Interviewer: The target is a universal stress protein from Oleiagrimonas, or possibly one domain of it: MYKRILISTDGSEHSKRAIAQGVTLARSLGASVVGLNAAPSLSIDANKMDDISHSMEVEYRRAVEEQSRAMLSEIEKAAGEAGVSCQTHFLYGDPVHRSIIKAADDNHCDLVVMGSHGRGSVGTLLLGSVTQKVLAHDERPVLVVR

The starting design is a 74-residue minibinder: SEDRRRLRELLRARIRARERGEDLPEALVREAMRIIARLNQEGESESDEAGAAARAFGRRATLAELRRWLRALD

The two are predicted to dock like this:
């Protein structure tokens, strides 16, 4: 049924459950996994660009990249333990939901797996904003893990 | 969290330096940027919030803005 499954992670508990379920599903189907961390950039209005130095922007991006390596290692470890073929990617930019859809397109994924919420989710929302936007803008099946 | 507690400490240091007409050491500004990056990647935060928090450690932040951000972290 599914042959190539994108698993998106932001390091949250919901996304960690998404990794576990997505890898288990891939094993059951004989599918491969594409792991993705899509991180937002530091967005500053053009008229406020002088408020932030270049060295501040460089340090910010370096920190994002370090976090991404850790998150992607979780997917790689889970896939490896399950005997599932896996490759991972990091995308940096806004908006995050477009990065997820682009990664799924570029890697020919036929299913997206993601958590219902991210780390900073407001408890009154039914779904996190990134998850809502992926569902609204992507036509492939999405498995949302609670 | 440890990140929020440390960011508050850095922001208080930024306020004290500003009250003395001084700049925060660049190493502490870089540390703040690393913390903001970790907090921003924690999901539903708007990138505008991360940008505003980063600007608190830039040269043009006012004392009023700094105190407002300190309260928001509580």
């Amino acid at each position: 049924m599914y042959k190539r499954i994108l698993i998106s992670t932001d390091g949250s508990e919901h996304s960690k459950r998404a990794i576990a379920q997505g890898v288990t599903l891939a094993r059951s189907l004989g599918a491969s996994v594409v792991g993705l961390n899509a991180a937002p950039s530091l967005s500053i209005d053009a008229n406020k660009m002088d408020d932030i130095s270049h060295s501040m922007e460089v340090e910010y991006r370096r920190a994002v990249e370090e976090q991404s390596r850790a998150m992607l290692s979780e997917i790689e470890k889970a896939a490896g333990e399950a005997g599932v073929s896996c490759q991972t990617h990091f995308l940096y930019g806004d908006p995050v939901h477009r990065s997820i859809i682009k990664a799924a397109d570029d890697n020919h994924c036929d299913l997206v797996v993601m958590g219902s919420h991210g780390r900073g989710s407001v408890g009154t929302l039914l779904l996190g904003s990134v998850t809502q936007k992926v569902l609204a803008h992507d036509e492939r099946p999405v498995l949302v893990v609670r | 969290s440890e990140d929020r507690r440390r960011l508050r400490e850095l922001l208080r240091a930024r306020i004290r330096a500003r009250e003395r007409g001084e700049d925060l050491p660049e190493a502490l500004v870089r540390e703040a940027m690393r913390i903001i990056a970790r907090l921003n990647q924690e999901g539903e935060s708007e990138s505008d919030e991360a940008g505003a928090a980063a600007r608190a450690f830039g040269r043009r932040a006012t004392l009023a803005e700094l105190r407002r951000w300190l309260r928001a972290l509580d």

Where do they meet?

Designer: Every structure and binding effect here is computed rather than measured. The binder's second helix lies along a target helix bearing M56, E59, Y60, A63 and Q67, and reaches the target loop at R119 and G120. Its third helix faces target L42, K48, D51 and I52. Each round edits the best design so far, called the reference.

Interviewer: Do Q41A and R60Y together make the binder less effective?

Designer: Yes, far less effective, by prediction. Binder Q41, in helix 2, hydrogen-bonds to target N37 and rests against A39, whereas alanine only grazes target D10 and P40. Binder loop residue R60 meets target D51, while tyrosine just brushes that acidic patch. Losing either the amide or the positive charge could be responsible. Neither edit is kept.

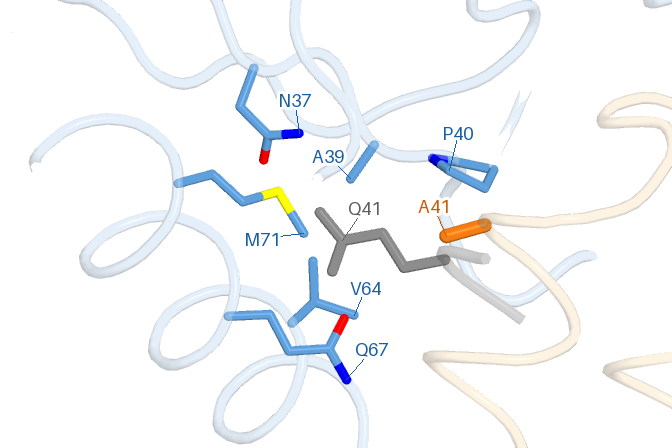
Q41A near target N37, A39 and P40, with the old side chain gray, the new one orange and target residues blue. Only one of the repeated predictions is pictured each time, with dashes for its possible hydrogen bonds; the discussion ignores those that don't recur across predictions.

Interviewer: Tell me what R34M with E42L does to affinity.

Designer: It sharply lowers predicted affinity. In helix 2, binder R34 loses its salt bridge to target E59, with methionine touching only target A63. Leucine at binder position 42 stays against target R119 and G120, but the backbone hydrogen bond to G120 goes. Binder R30 picks up a bridge to E59, apparently without compensating. The edits' effects can't be separated.

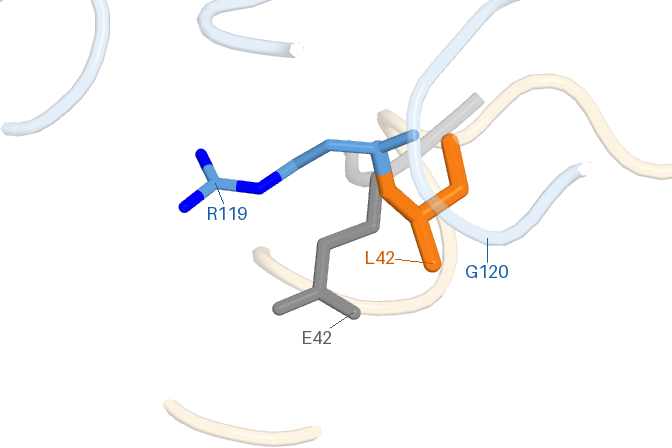
E42L beside target R119 and G120.

Interviewer: Does the E42T variant hold on to the target more tightly?

Designer: Seemingly not; its modelled grip stays similar. Threonine gives up target R119 and G120 and only skims D10. Meanwhile binder R55 loses its salt bridge to target D51 but hydrogen-bonds to the target's A46 backbone, and binder R60 gains a bridge to target D50. These changes may cancel out. The reference stays.

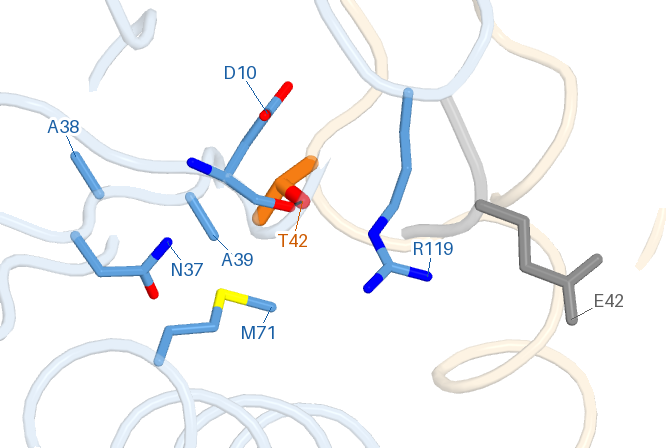
E42T near target D10 and R119, with the old binder laid onto the new pose.

Interviewer: Does R34Y render the binder less effective?

Designer: Yes, it is predicted to be much less effective. The variant has no reliable placement on the target, so its contacts are unknown. Tyrosine can't replace arginine's charge pairing with target E59, which is a plausible cause.

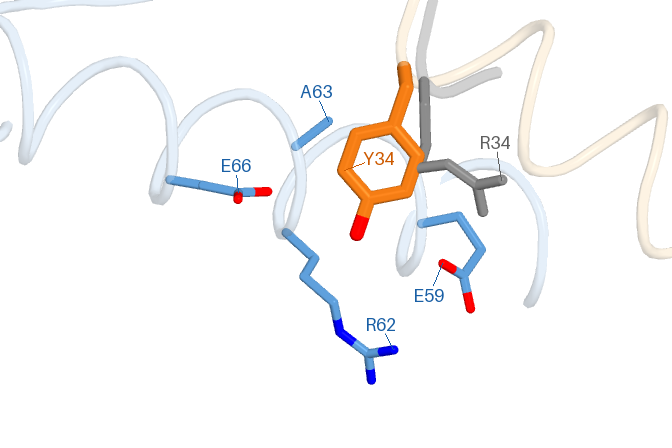
R34Y with target E59, R62, A63 and E66.

Interviewer: What does A37W do to affinity?

Designer: It greatly lowers computed affinity. Binder A37, in helix 2, sits against target Y60, and with tryptophan there the complex becomes uncertain. I infer that the helices approach too closely to admit a large ring system.

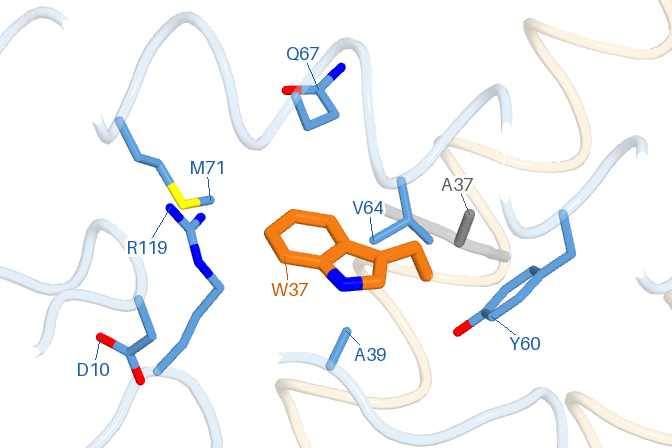
A37W among target Y60, V64, Q67 and M71.

Interviewer: Does the G51E variant hold on more tightly?

Designer: Seemingly not; its predicted grip loosens. Binder G51, in helix 3, lightly brushes target L42, S43 and I44, while glutamate presses against S43. That closer contact brings no salt bridge, so it may not repay the cost of drawing a charge partly out of water.

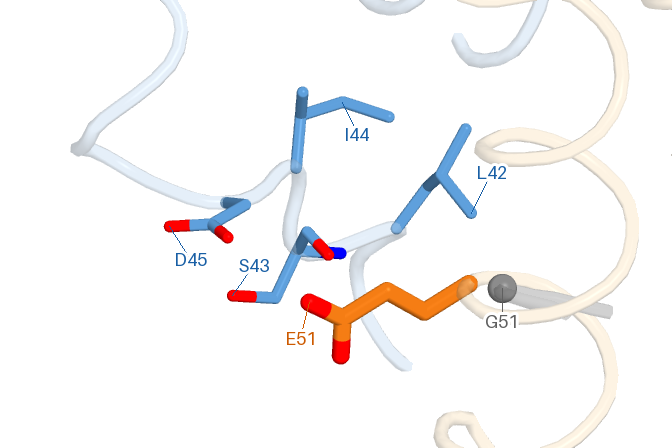
G51E beside target L42, S43, I44 and D45.

Interviewer: Is the binder less effective with V29F?

Designer: Yes, less effective in the model. Both side chains at this helix 2 position touch target M56, so the ring finds no new partner. Binder R34 loses its bridge to target E59, and binder E26 ends up near that same negative charge. The extra bulk probably disturbs how the helices align.

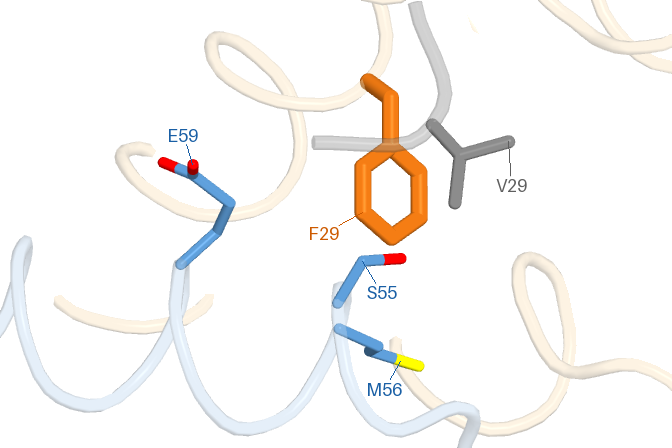
V29F near target S55, M56 and E59.

Interviewer: Tell me what L7Y with S47D does to affinity.

Designer: It raises predicted affinity, and both edits enter the reference. Binder S47, in helix 3, hardly reaches target S43, whereas aspartate settles against target P40. Binder position 7, in helix 1, has no lasting target contact before or after. The gain comes despite lost contacts, including the bridge from binder R55 to target D51, and neither edit can be credited alone.

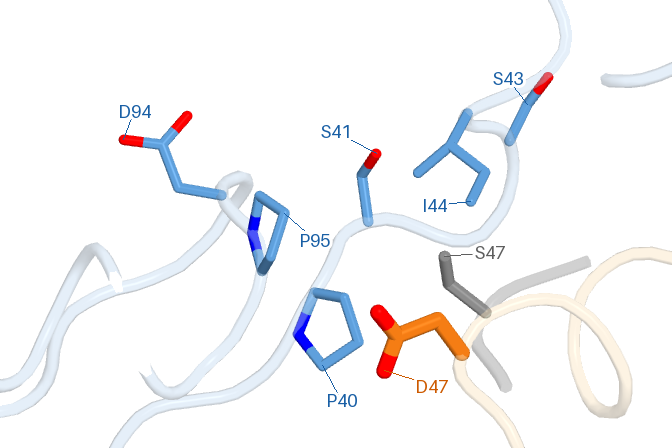
S47D near target P40, S41 and S43.

Interviewer: Does the F57V variant grip more tightly?

Designer: Seemingly not; its computed grip loosens greatly. Binder F57, in helix 3, only grazes target M56. Valine meets M56 more fully, but the binder shifts, pulling its R34 off target E59 and its R60 off target D51. The ring may support the shape of the binding face.

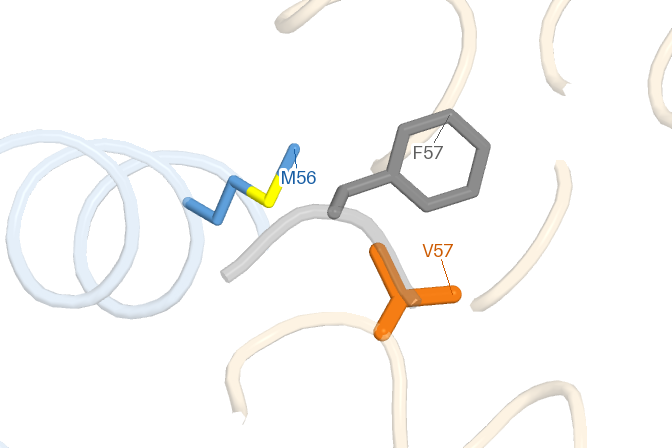
F57V beside target M56, with the old binder laid onto the new pose.

Interviewer: Does I35V render the binder less effective?

Designer: No, it is predicted to be more effective, and the edit joins the reference. Neither residue at this helix 2 position steadily touches the target. Elsewhere, binder Q41 gains a hydrogen bond to target Q67 and contact with R119, and binder D48 meets target I44. Trimming one carbon may let the helix settle differently.

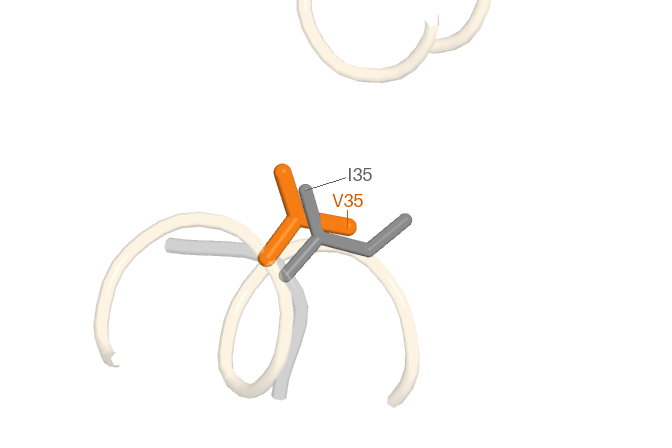
I35V, with no target residue close enough to be drawn.

Interviewer: What does F57N do to affinity?

Designer: It lowers expected affinity a great deal. Phenylalanine's light touch on target M56 gives way to a complex too uncertain to read. Since both valine and polar asparagine fare badly, binder position 57 seems to need a large hydrophobic side chain.

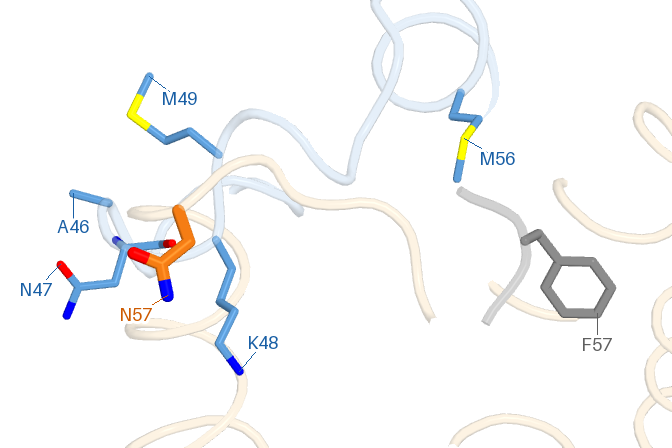
F57N near target K48, M49 and M56, with the variant laid onto the earlier design's pose.

Interviewer: Does the E65S variant hold on more tightly?

Designer: Seemingly not; its modelled grip loosens. Binder position 65, in helix 4, makes no persistent target contact either way. Binder A37 and Q41 lose their hydrogen bonds to target Q67, and binder R60 leaves target D50, but the contacts don't explain how the edit causes this.

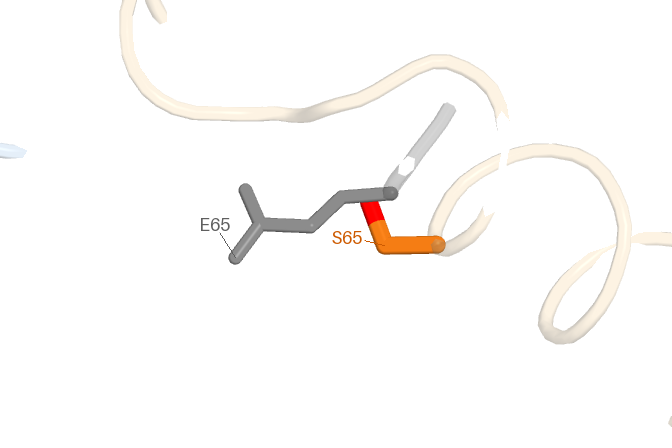
E65S, with no target residue near enough to appear.

Interviewer: Does R34Y make the present reference less effective?

Designer: Yes, far less effective, again by prediction. This time the contacts are readable: tyrosine leans on target A63, and the salt bridge to target E59 is gone. Binder A37 also loses its backbone hydrogen bond to target Q67. This strengthens the inference that position 34 needs its positive charge.

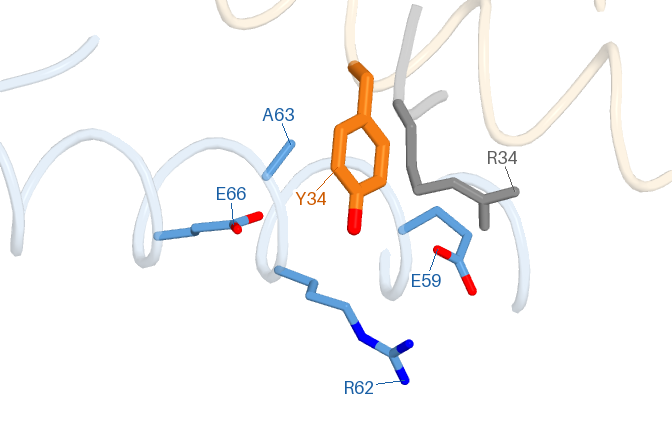
R34Y beside target E59 and A63.

Interviewer: Tell me what S45I does to affinity.

Designer: It raises computed affinity and is carried into the reference. This binder loop position has no steady target contact with either residue. Nearby, binder N40 gains hydrogen bonds to target R119, and binder D47 forms a salt bridge with it. Binder Q41 gives up hydrogen bonds to target Q67 and R119, and binder D48 leaves target I44. Branched isoleucine may restrict the loop in a way that favors this exchange.

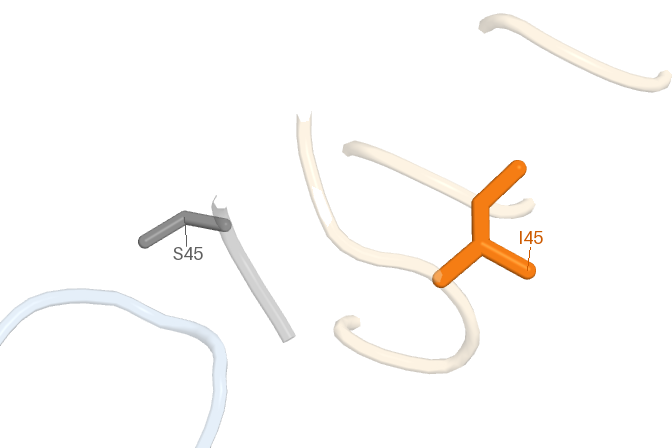
S45I, with the old binder laid onto the new pose and no target residue close enough to be drawn.

Interviewer: Does the A54V variant hold the target more tightly?

Designer: Seemingly not; its predicted grip is far looser. Binder A54, in helix 3, rests on target L42, and valine also reaches target I52 and Y60. Yet binder A37 loses its bond to target Q67, and binder D47 leaves target P40. Valine may act as a wedge, adding local contact while spoiling the wider fit.

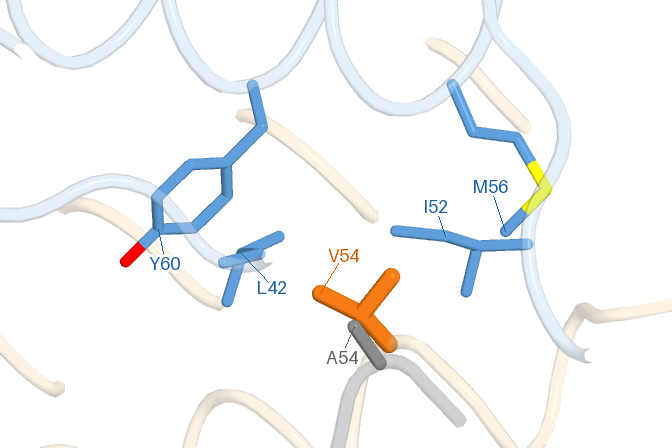
A54V among target L42, I52, M56 and Y60.

Interviewer: Do M33K and D47R together leave the binder less effective?

Designer: Yes, much less effective in the prediction, with no dependable bound arrangement. Binder M33, in helix 2, normally lies across target M56, E59 and Y60, so lysine would bring charge to a largely nonpolar contact. D47R would set a positive charge against target R119, the aspartate's partner. Either could do the damage.

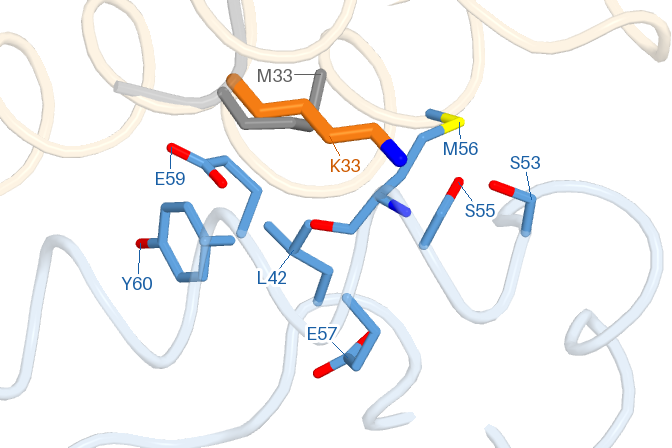
M33K near target M56, E59 and Y60, with the variant laid onto the earlier design's pose.

Interviewer: What does I36P with Q41E do to affinity?

Designer: It steeply lowers predicted affinity, and the binder's placement becomes unclear. In the reference, binder I36 touches target Y60, and binder Q41 lies against target Q67 and M71. Proline could break helix 2, while glutamate could be repelled by nearby target D10. The blame can't be divided, and both edits are dropped.

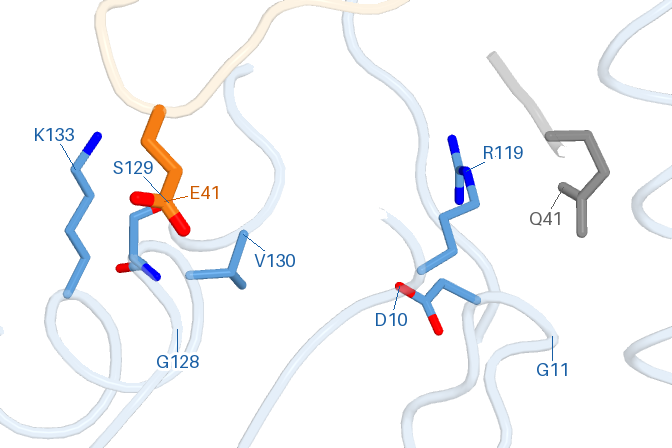
Q41E near target D10, G11 and R119, with the variant laid onto the earlier design's pose.

Interviewer: Which design comes out best overall?

Designer: The one carrying L7Y, I35V, S45I and S47D, which is predicted to bind far better than the start and has a confidently modelled interface: SEDRRRYRELLRARIRARERGEDLPEALVREAMRVIARLNQEGEIEDDEAGAAARAFGRRATLAELRRWLRALD

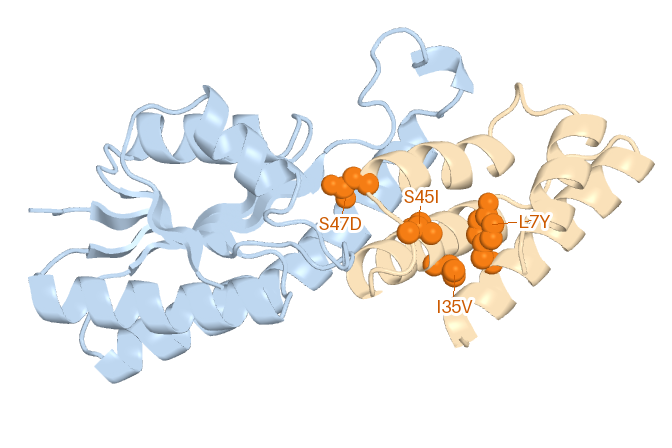
The whole final complex, with the target pale blue, the binder pale orange and the side chains that differ from the start as orange spheres.

Interviewer: What does this target want from a binder?

Designer: The predictions favor a close-fitting hydrophobic center, with binder V29, M33, I36 and A37 covering target M56 and Y60, and binder A54 against target L42. Binder positions 37, 51 and 54 seem best kept small, position 29 modest, and position 57 large and hydrophobic.

Around that center, they favor complementary charges: binder R34 with target E59, binder D47 with target R119, and binder R60 with target D50. Neutral amides complete the face, with binder N40 hydrogen-bonding to target R119 and binder Q41 lying against target Q67 and M71. Off the contact surface, valine at binder position 35 and isoleucine at 45 appear to help indirectly.

The predictions argue against adding bulk where the fit is already close, removing the charge at binder position 34, or shrinking F57. Less certainly, because those edits come in pairs, they also disfavor a proline within helix 2, new charges at binder positions 33 and 41, and a positive residue facing target R119.